Researcher: The target is the cation tolerance protein CutA from an unclassified deltaproteobacterium: MDGHIVVFTTVTDIDAAVELADAVVNEGLAACCNIVPGLRSIYIWKGERYDEDEVLCIMKTRAGLFEELKARILQLHSYEVPEVIAVDIKAGHVDYLNWVDSATGLKKS

The starting binder is a nanobody, numbered sequentially rather than by an antibody scheme: DVQLVESGGGSVQAGGSLRLSCAASGRTSGIIRMAWFRQAPGKEREFVVAIVRSDGAASYADSVKGRFTISVDNAKDTVYLQMNSLKPEDTAVYYCAAMVEDEEEGVIKEYWGLGTQVTVSS

Predicted structure:
């Protein structure tokens, strides 16, 4: 049974975020993509510390689309190892979740 | 509104190749994306590859990257999946799917073929 998920990814700037959001929404891979600027990311990668300005993308979609959505994000993303992670939506307003289904190509019978 | 017919499945030895076809018919002008999925016995259906009509971009699952190639003949509304270096783990029923924009309702509809069996023996 397909559930619903929230998928997070981070990109370098607003233009990259808009390009990614346009693609995944227009292609029916995500119902929506929220773009949140002002992200500050601190991490260690290959032994070096980084402190970067980034943009957070928050997508809602069907769990069954995760692998396809991930593959598309990886194709569009400029990072060597981009963040693409998901969490399950445990509960939600049923009309909203029904909209997520219809926006991503799942018909309700 | 859209019918999808897969062909090209069969049995091959490990290391071999197969080419699958998926012909779309009906109201195909609204197709925005076509994809291949597969389902092995006792497993959930998994994504294999998709191609976007607007820019021709192809996205592959990690497990098939470098071995499988999708291509499209837009004049025939047909996509092809070239599967090289096949492994027993690729054994599955392969399904074609299309995401189609319904102009009347302004929604996206998902259509599926009946599937074609691919068997890879060691």
């Amino acid at each position: 049974m397909d559930g619903h998920i929230v998928v997070f990814t981070t990109v370098t700037d607003i233009d990259a975020a808009v390009e990614l959001a346009d693609a995944v929404v227009n292609e029916g891979l995500a119902a929506c993509c929220n773009i949140v600027p002002g992200l500050r990311s601190i991490y260690i990668w290959k032994g070096e510390r980084y402190d970067e300005d980034e943009v957070l993308c928050i997508m809602k979609t069907r769990a069954g689309l995760f692998e396809e959505l991930k593959a598309r994000i990886l194709q569009l993303h400029s990072y060597e190892v981009p963040e693409v992670i998901a969490v399950d939506i445990k509960a939600g307003h049923v009309d909203y979740l029904n909209w997520v289904d219809s926006a991503t190509g799942l018909k309700k019978s | 509104d859209v019918q999808l017919v897969e062909s090209g499945g069969g049995s091959v030895q490990a290391g071999g190749s197969l080419r699958l076809s998926c012909a779309a018919s009906g109201r195909t002008s609204g197709i925005i994306r076509m994809a291949w999925f597969r389902q092995a016995p006792g497993k959930e259906r998994e994504f294999v590859v998709a191609i976007v009509r607007s820019d021709g971009a192809a996205s592959y699952a990690d497990s098939v990257k470098g071995r499988f190639t999708i291509s499209v003949d837009n004049a025939k509304d047909t996509v092809y999946l070239q599967m090289n270096s096949l492994k027993p783990e690729d054994t599955a029923v392969y399904y074609c799917a299309a995401m189609v924009e319904d102009e009347e309702e302004g929604v996206i509809k998902e259509y599926w073929g009946l599937g074609t069996q691919v068997t890879v023996s060691s």

Where does it sit?

Modeller: Its CDR1 and CDR2 meet target E27, at the end of a helix. CDR2 and framework F47 lie along another target helix, carrying E68, A71, R72 and Q75, while CDR3 reaches the loop around target G105. All structures and outcomes here are computational predictions about the interface, not measurements.

Researcher: Is predicted binding worse or better with S59→Y and I108→F?

Modeller: Far better, and both are carried forward. In CDR2, serine touches target A71 and hydrogen-bonds to Q75; tyrosine gives up that bond but spreads across E68, A71, R72 and Q75. In CDR3, position 108 moves from target G105 to G28 and A103. Broader aromatic packing plausibly outweighs the losses, including binder D55's salt bridge to target R72, though neither substitution can be credited alone.

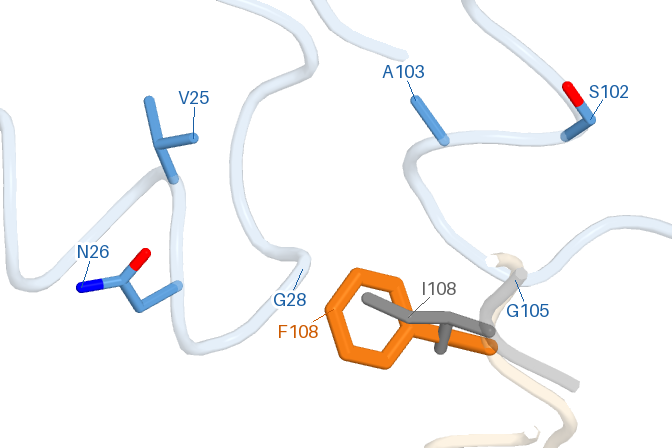
I108→F near target G28, A103 and G105, with the old side chain gray, the new one orange and target residues blue. Throughout, dashed lines are the polar contacts of just the one model drawn; the discussion ignores those that don't recur across predictions.

Researcher: With R33→V and D55→E, would the complex be more or less stable?

Modeller: Much less stable, by prediction, with no reliable pose. In CDR1, R33 pairs with target E68, rests against L29 and hydrogen-bonds to E27's backbone, whereas binder D55 now only grazes target R72. Valine lacks arginine's reach and charge, making it the likelier cause.

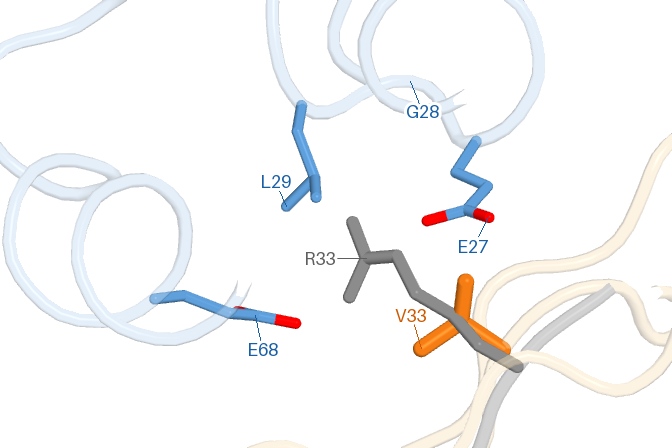
R33→V overlaid on the earlier pose, near target E27, L29 and E68.

Researcher: A colleague expects the I32→A, F108→T mutant to bind more poorly than the best design so far. Is that so?

Modeller: Yes, predicted binding is weaker. In CDR1, I32 lies against target E27, which alanine scarcely reaches. T108 trades the ring's packing for hydrogen bonds to the backbone of target S102 and A103, and contact with T104 and G105. Those bonds apparently cannot repay the lost hydrophobic contact.

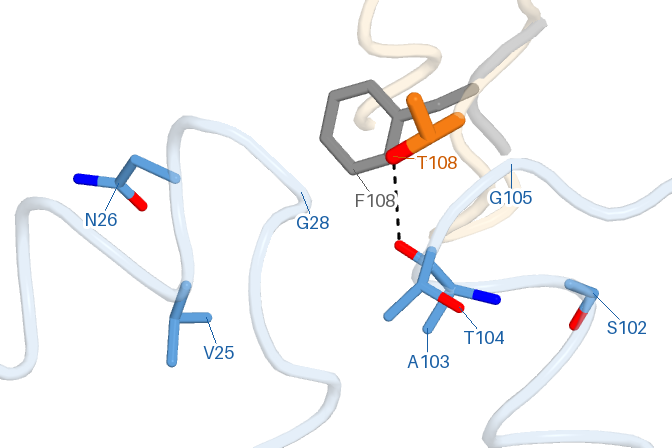
F108→T beside target G28 and S102 through G105.

Researcher: Do G30→D, Y59→S and K109→Y weaken or strengthen binding?

Modeller: They greatly weaken predicted binding, and the binder's placement becomes uncertain. Beforehand, binder G30 has no steady contact and K109 only brushes target G105. Removing Y59's broad packing is a plausible cause, although the starting design docks with serine there, so the other substitutions may contribute.

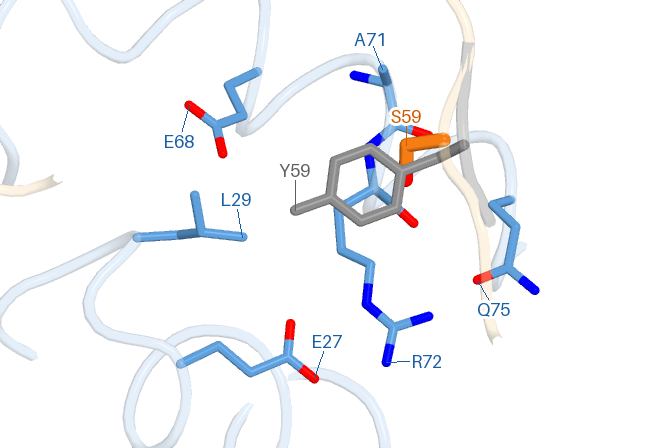
Y59→S overlaid on the earlier pose, near target E68, A71, R72 and Q75.

Researcher: Would A50→V with F108→T make the complex more or less stable?

Modeller: Far less stable in the prediction, with no dependable arrangement. Threonine again removes the ring that meets target G28 and A103. A50, in CDR2, has no consistent contact, but branched valine might crowd its neighbours.

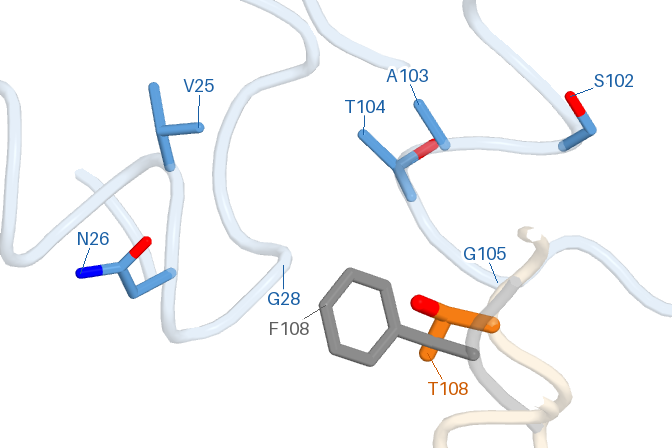
F108→T near target V25, G28 and A103.

Researcher: My colleague suspects Y59→P with K109→N weakens binding. Do you agree?

Modeller: No, predicted binding is comparable, and the best design so far stays. Proline keeps contact with target A71, R72 and Q75 but loses E68, while position 109 remains peripheral. Binder D55 regains its salt bridge to target R72, and binder A58 its backbone hydrogen bond to target Q75, which may compensate.

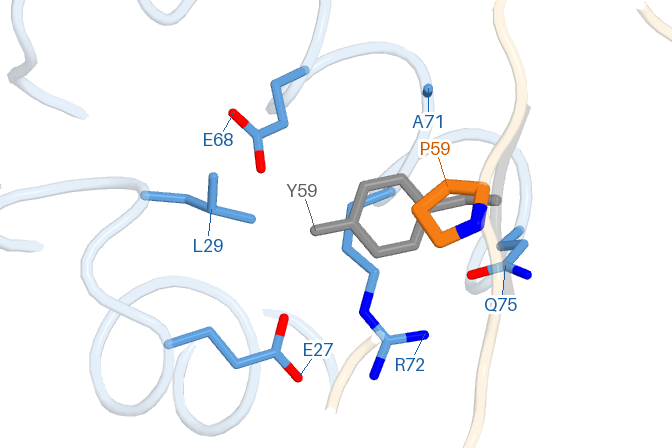
Y59→P against target E68, A71, R72 and Q75.

Researcher: Is binding worse or better with A58→T and V107→S?

Modeller: Better, as modelled, so both are kept. Binder position 58 skims target Q75 before and after, and binder position 107 stays against target S102. Both gain a hydroxyl, but the contacts do not explain the improvement.

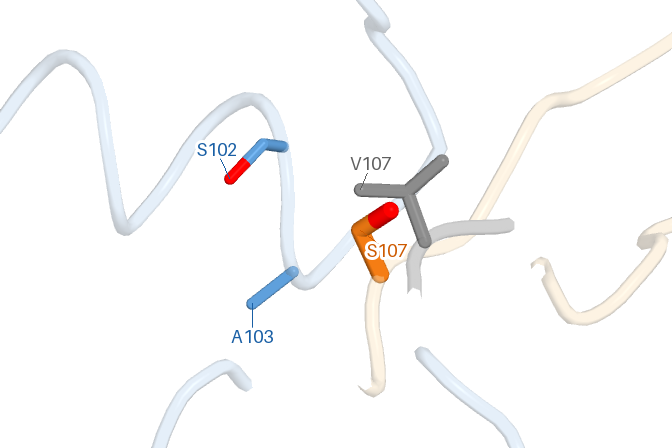
V107→S beside target S102 and A103.

Researcher: If S107→D and F108→M go in, does stability rise or fall?

Modeller: Predicted stability is about equal, and neither is adopted. Aspartate has less contact with target S102 than serine does. Methionine loses the ring's contacts with target N26 and E27, but keeps G28, A103 and the backbone hydrogen bond to S102, and adds T104. A flexible hydrophobic chain seems a workable substitute here.

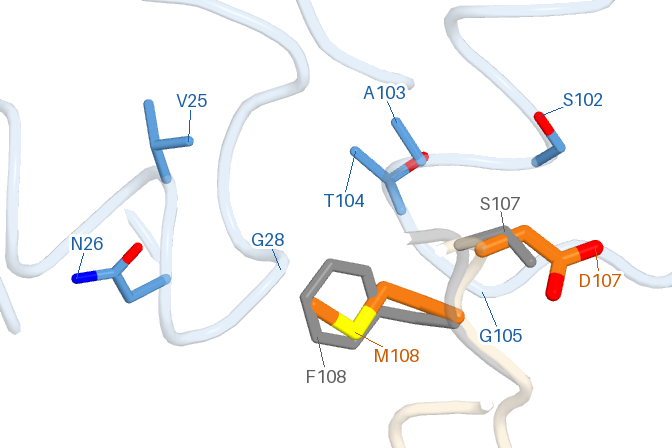
F108→M and S107→D near target G28, S102, A103 and T104.

Researcher: Does the Y59→W, M99→S, S107→T mutant bind more poorly, as my colleague thinks?

Modeller: Yes, it is predicted to bind far more poorly. Tryptophan keeps tyrosine's partners, adding target L29 and a hydrogen bond to E68's backbone, and T107 still meets target S102. However, shortening M99 in CDR3 removes its packing against target T104 and G105. That loss may dominate, or tryptophan may fit less comfortably than its contacts suggest.

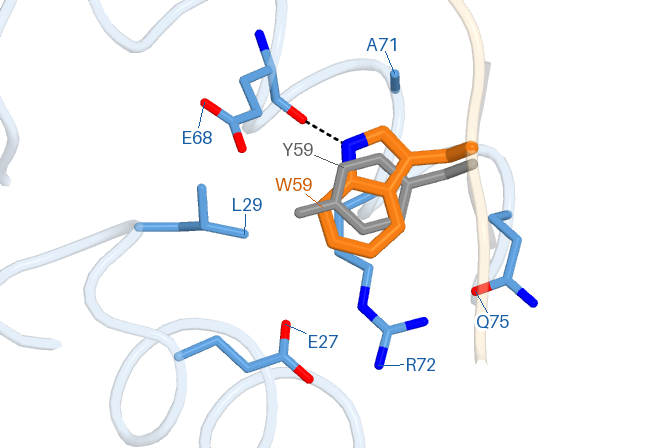
Y59→W among target L29, E68, A71, R72 and Q75.

Researcher: Are V52→N and Y59→F worse or better for binding?

Modeller: Far worse in the prediction, which gives no trustworthy pose. In CDR2, V52 rests on target E27, and polar asparagine may suit that packing poorly. Phenylalanine keeps Y59's ring but drops its hydroxyl. The effects cannot be separated.

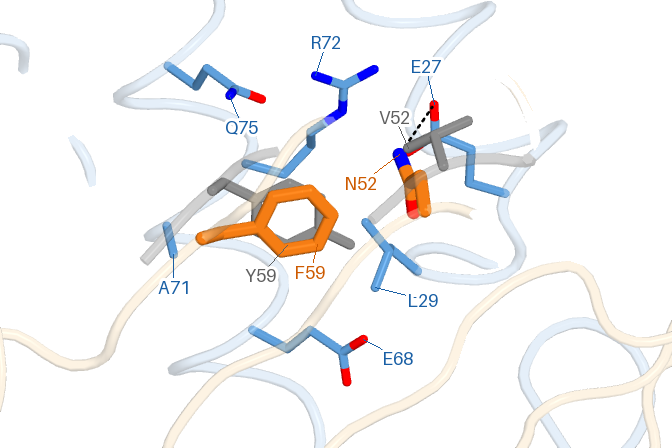
Y59→F and V52→N near target E27, E68 and R72.

Researcher: Would A57→Q, Y59→D and F108→L leave the complex more or less stable?

Modeller: Much less stable, as computed, and the docking is unresolved. Binder A57 only grazes target R72 and Q75, but both aromatic residues pack extensively. Leucine offers less surface, and aspartate would put negative charge near target E68, probably an unfavourable pairing.

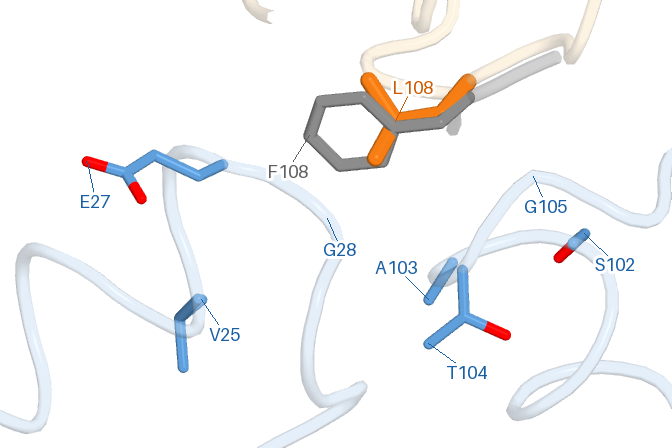
F108→L overlaid on the earlier pose, near target E27, G28 and A103.

Researcher: My colleague expects weaker binding from A57→D, M99→R and E101→Y. What is your opinion?

Modeller: Predicted binding is actually far stronger, and all three are carried forward. D57 forms a salt bridge with target R72 and lies against Q75. R99 leaves methionine's partners, target T104 and G105, and hydrogen-bonds to E27's backbone, a bond binder R33 loses. Neither residue at binder position 101 makes steady contact. The new polar interactions plausibly drive the gain, despite R99 approaching the like-charged target R62.

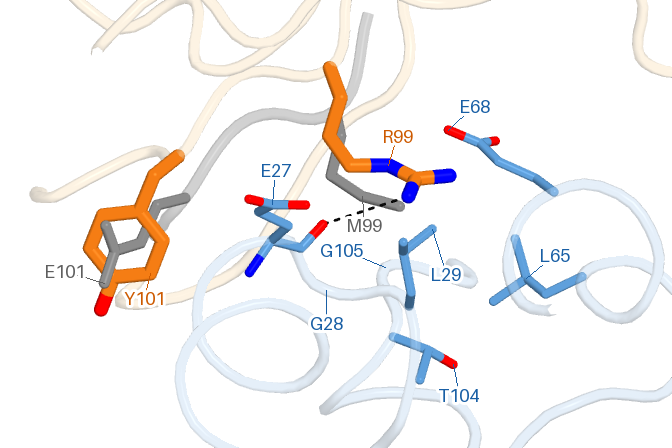
M99→R and E101→Y with target E27, G28, T104 and G105.

Researcher: Does binding worsen or improve with D57→H and Y59→R?

Modeller: It is predicted to worsen sharply, without a credible pose. Histidine removes the negative charge paired with target R72. Arginine replaces a tyrosine that now also hydrogen-bonds to target E68, and might repel R72.

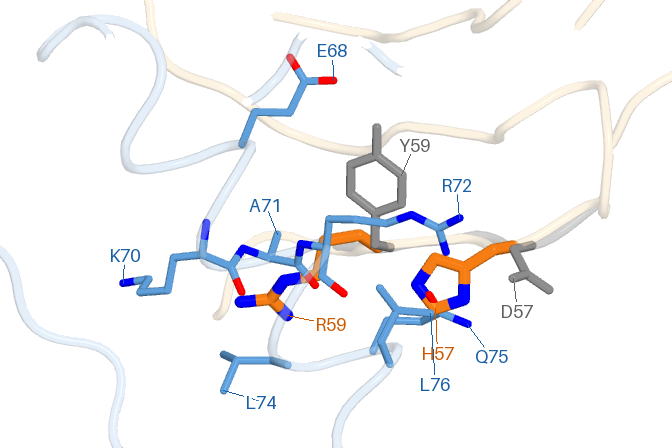
Y59→R and D57→H overlaid on the earlier pose, near target E68, R72 and Q75.

Researcher: With Y59→T and R99→K, is the complex more or less stable?

Modeller: Far less stable, by prediction. Threonine touches target A71 and hydrogen-bonds to Q75 but loses E68 and R72. Lysine bonds to the backbone of target G28 and T104 instead of E27, remaining near R62. Reduced helix coverage may contribute, especially as binder D57 also loses target Q75.

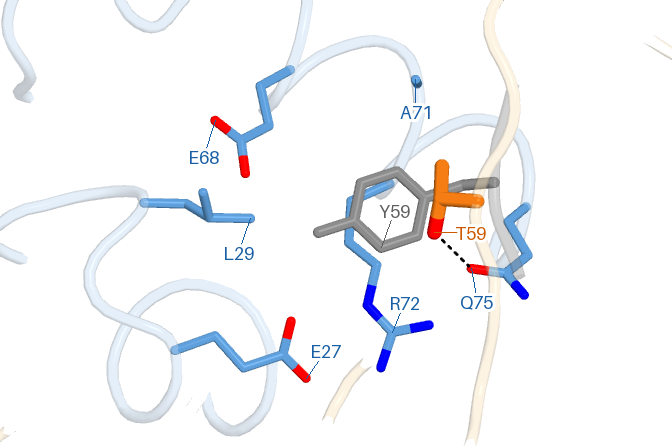
Y59→T beside target E68, A71, R72 and Q75.

Researcher: Is it true, as my colleague believes, that V52→M with Y59→H binds more poorly?

Modeller: Yes, modelled binding is much weaker. Methionine preserves valine's contact with target E27, but histidine keeps only A71 and R72, losing Q75 and the hydrogen bond to E68. Binder D57 again loses target Q75. A looser fit along the helix seems the likelier explanation.

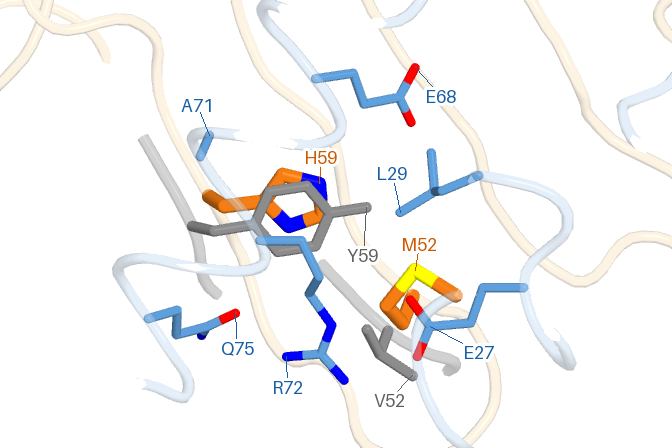
Y59→H and V52→M near target E27, E68, A71 and R72.

Researcher: Is binding worse or better with R99→Q and F108→Y?

Modeller: Far worse, as predicted, and the binder shifts. Glutamine bonds to the backbone of target G28 and T104 rather than E27. Tyrosine gains hydrogen bonds to the backbone of target V25, N26 and S102 but loses phenylalanine's contact with E27. Binder D57 and K109 also lose target Q75 and K107, respectively, so the new bonds may come at the expense of the overall fit.

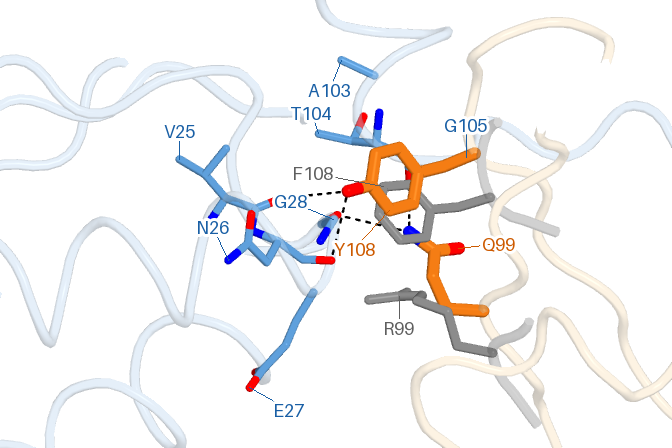
F108→Y and R99→Q among target V25 through G28 and T104.

Researcher: Which design comes out best overall?

Modeller: The one carrying A57→D, A58→T, S59→Y, M99→R, E101→Y, V107→S and I108→F. Its interface is confidently modelled, and it is predicted to bind far better than the start: DVQLVESGGGSVQAGGSLRLSCAASGRTSGIIRMAWFRQAPGKEREFVVAIVRSDGDTYYADSVKGRFTISVDNAKDTVYLQMNSLKPEDTAVYYCAARVYDEEEGSFKEYWGLGTQVTVSS

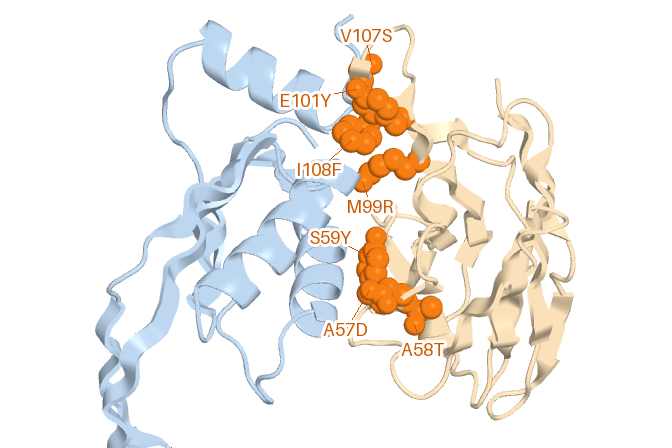
The whole final complex, with the target pale blue, the binder pale orange and side chains that differ from the start as orange spheres.

Researcher: What does this target want from a binder?

Modeller: Along the target's E68 to Q75 helix, the predictions favour broad packing from binder Y59 and F47, flanked by complementary charges: binder R33 for target E68, and binder D57 for target R72. Around target E27 and G28, they favour hydrophobic side chains at binder positions 32, 52 and 108, with phenylalanine or possibly methionine at 108, and arginine at 99 donating a hydrogen bond to the target backbone.

They disfavour removing those salt bridges, putting threonine at 108, or replacing Y59, where only the proline mutant holds level. Because the substitutions come in groups, these preferences are inferences. Extra hydrogen bonds alone do not ensure better predicted binding, so avoid gaining them at the cost of existing packing.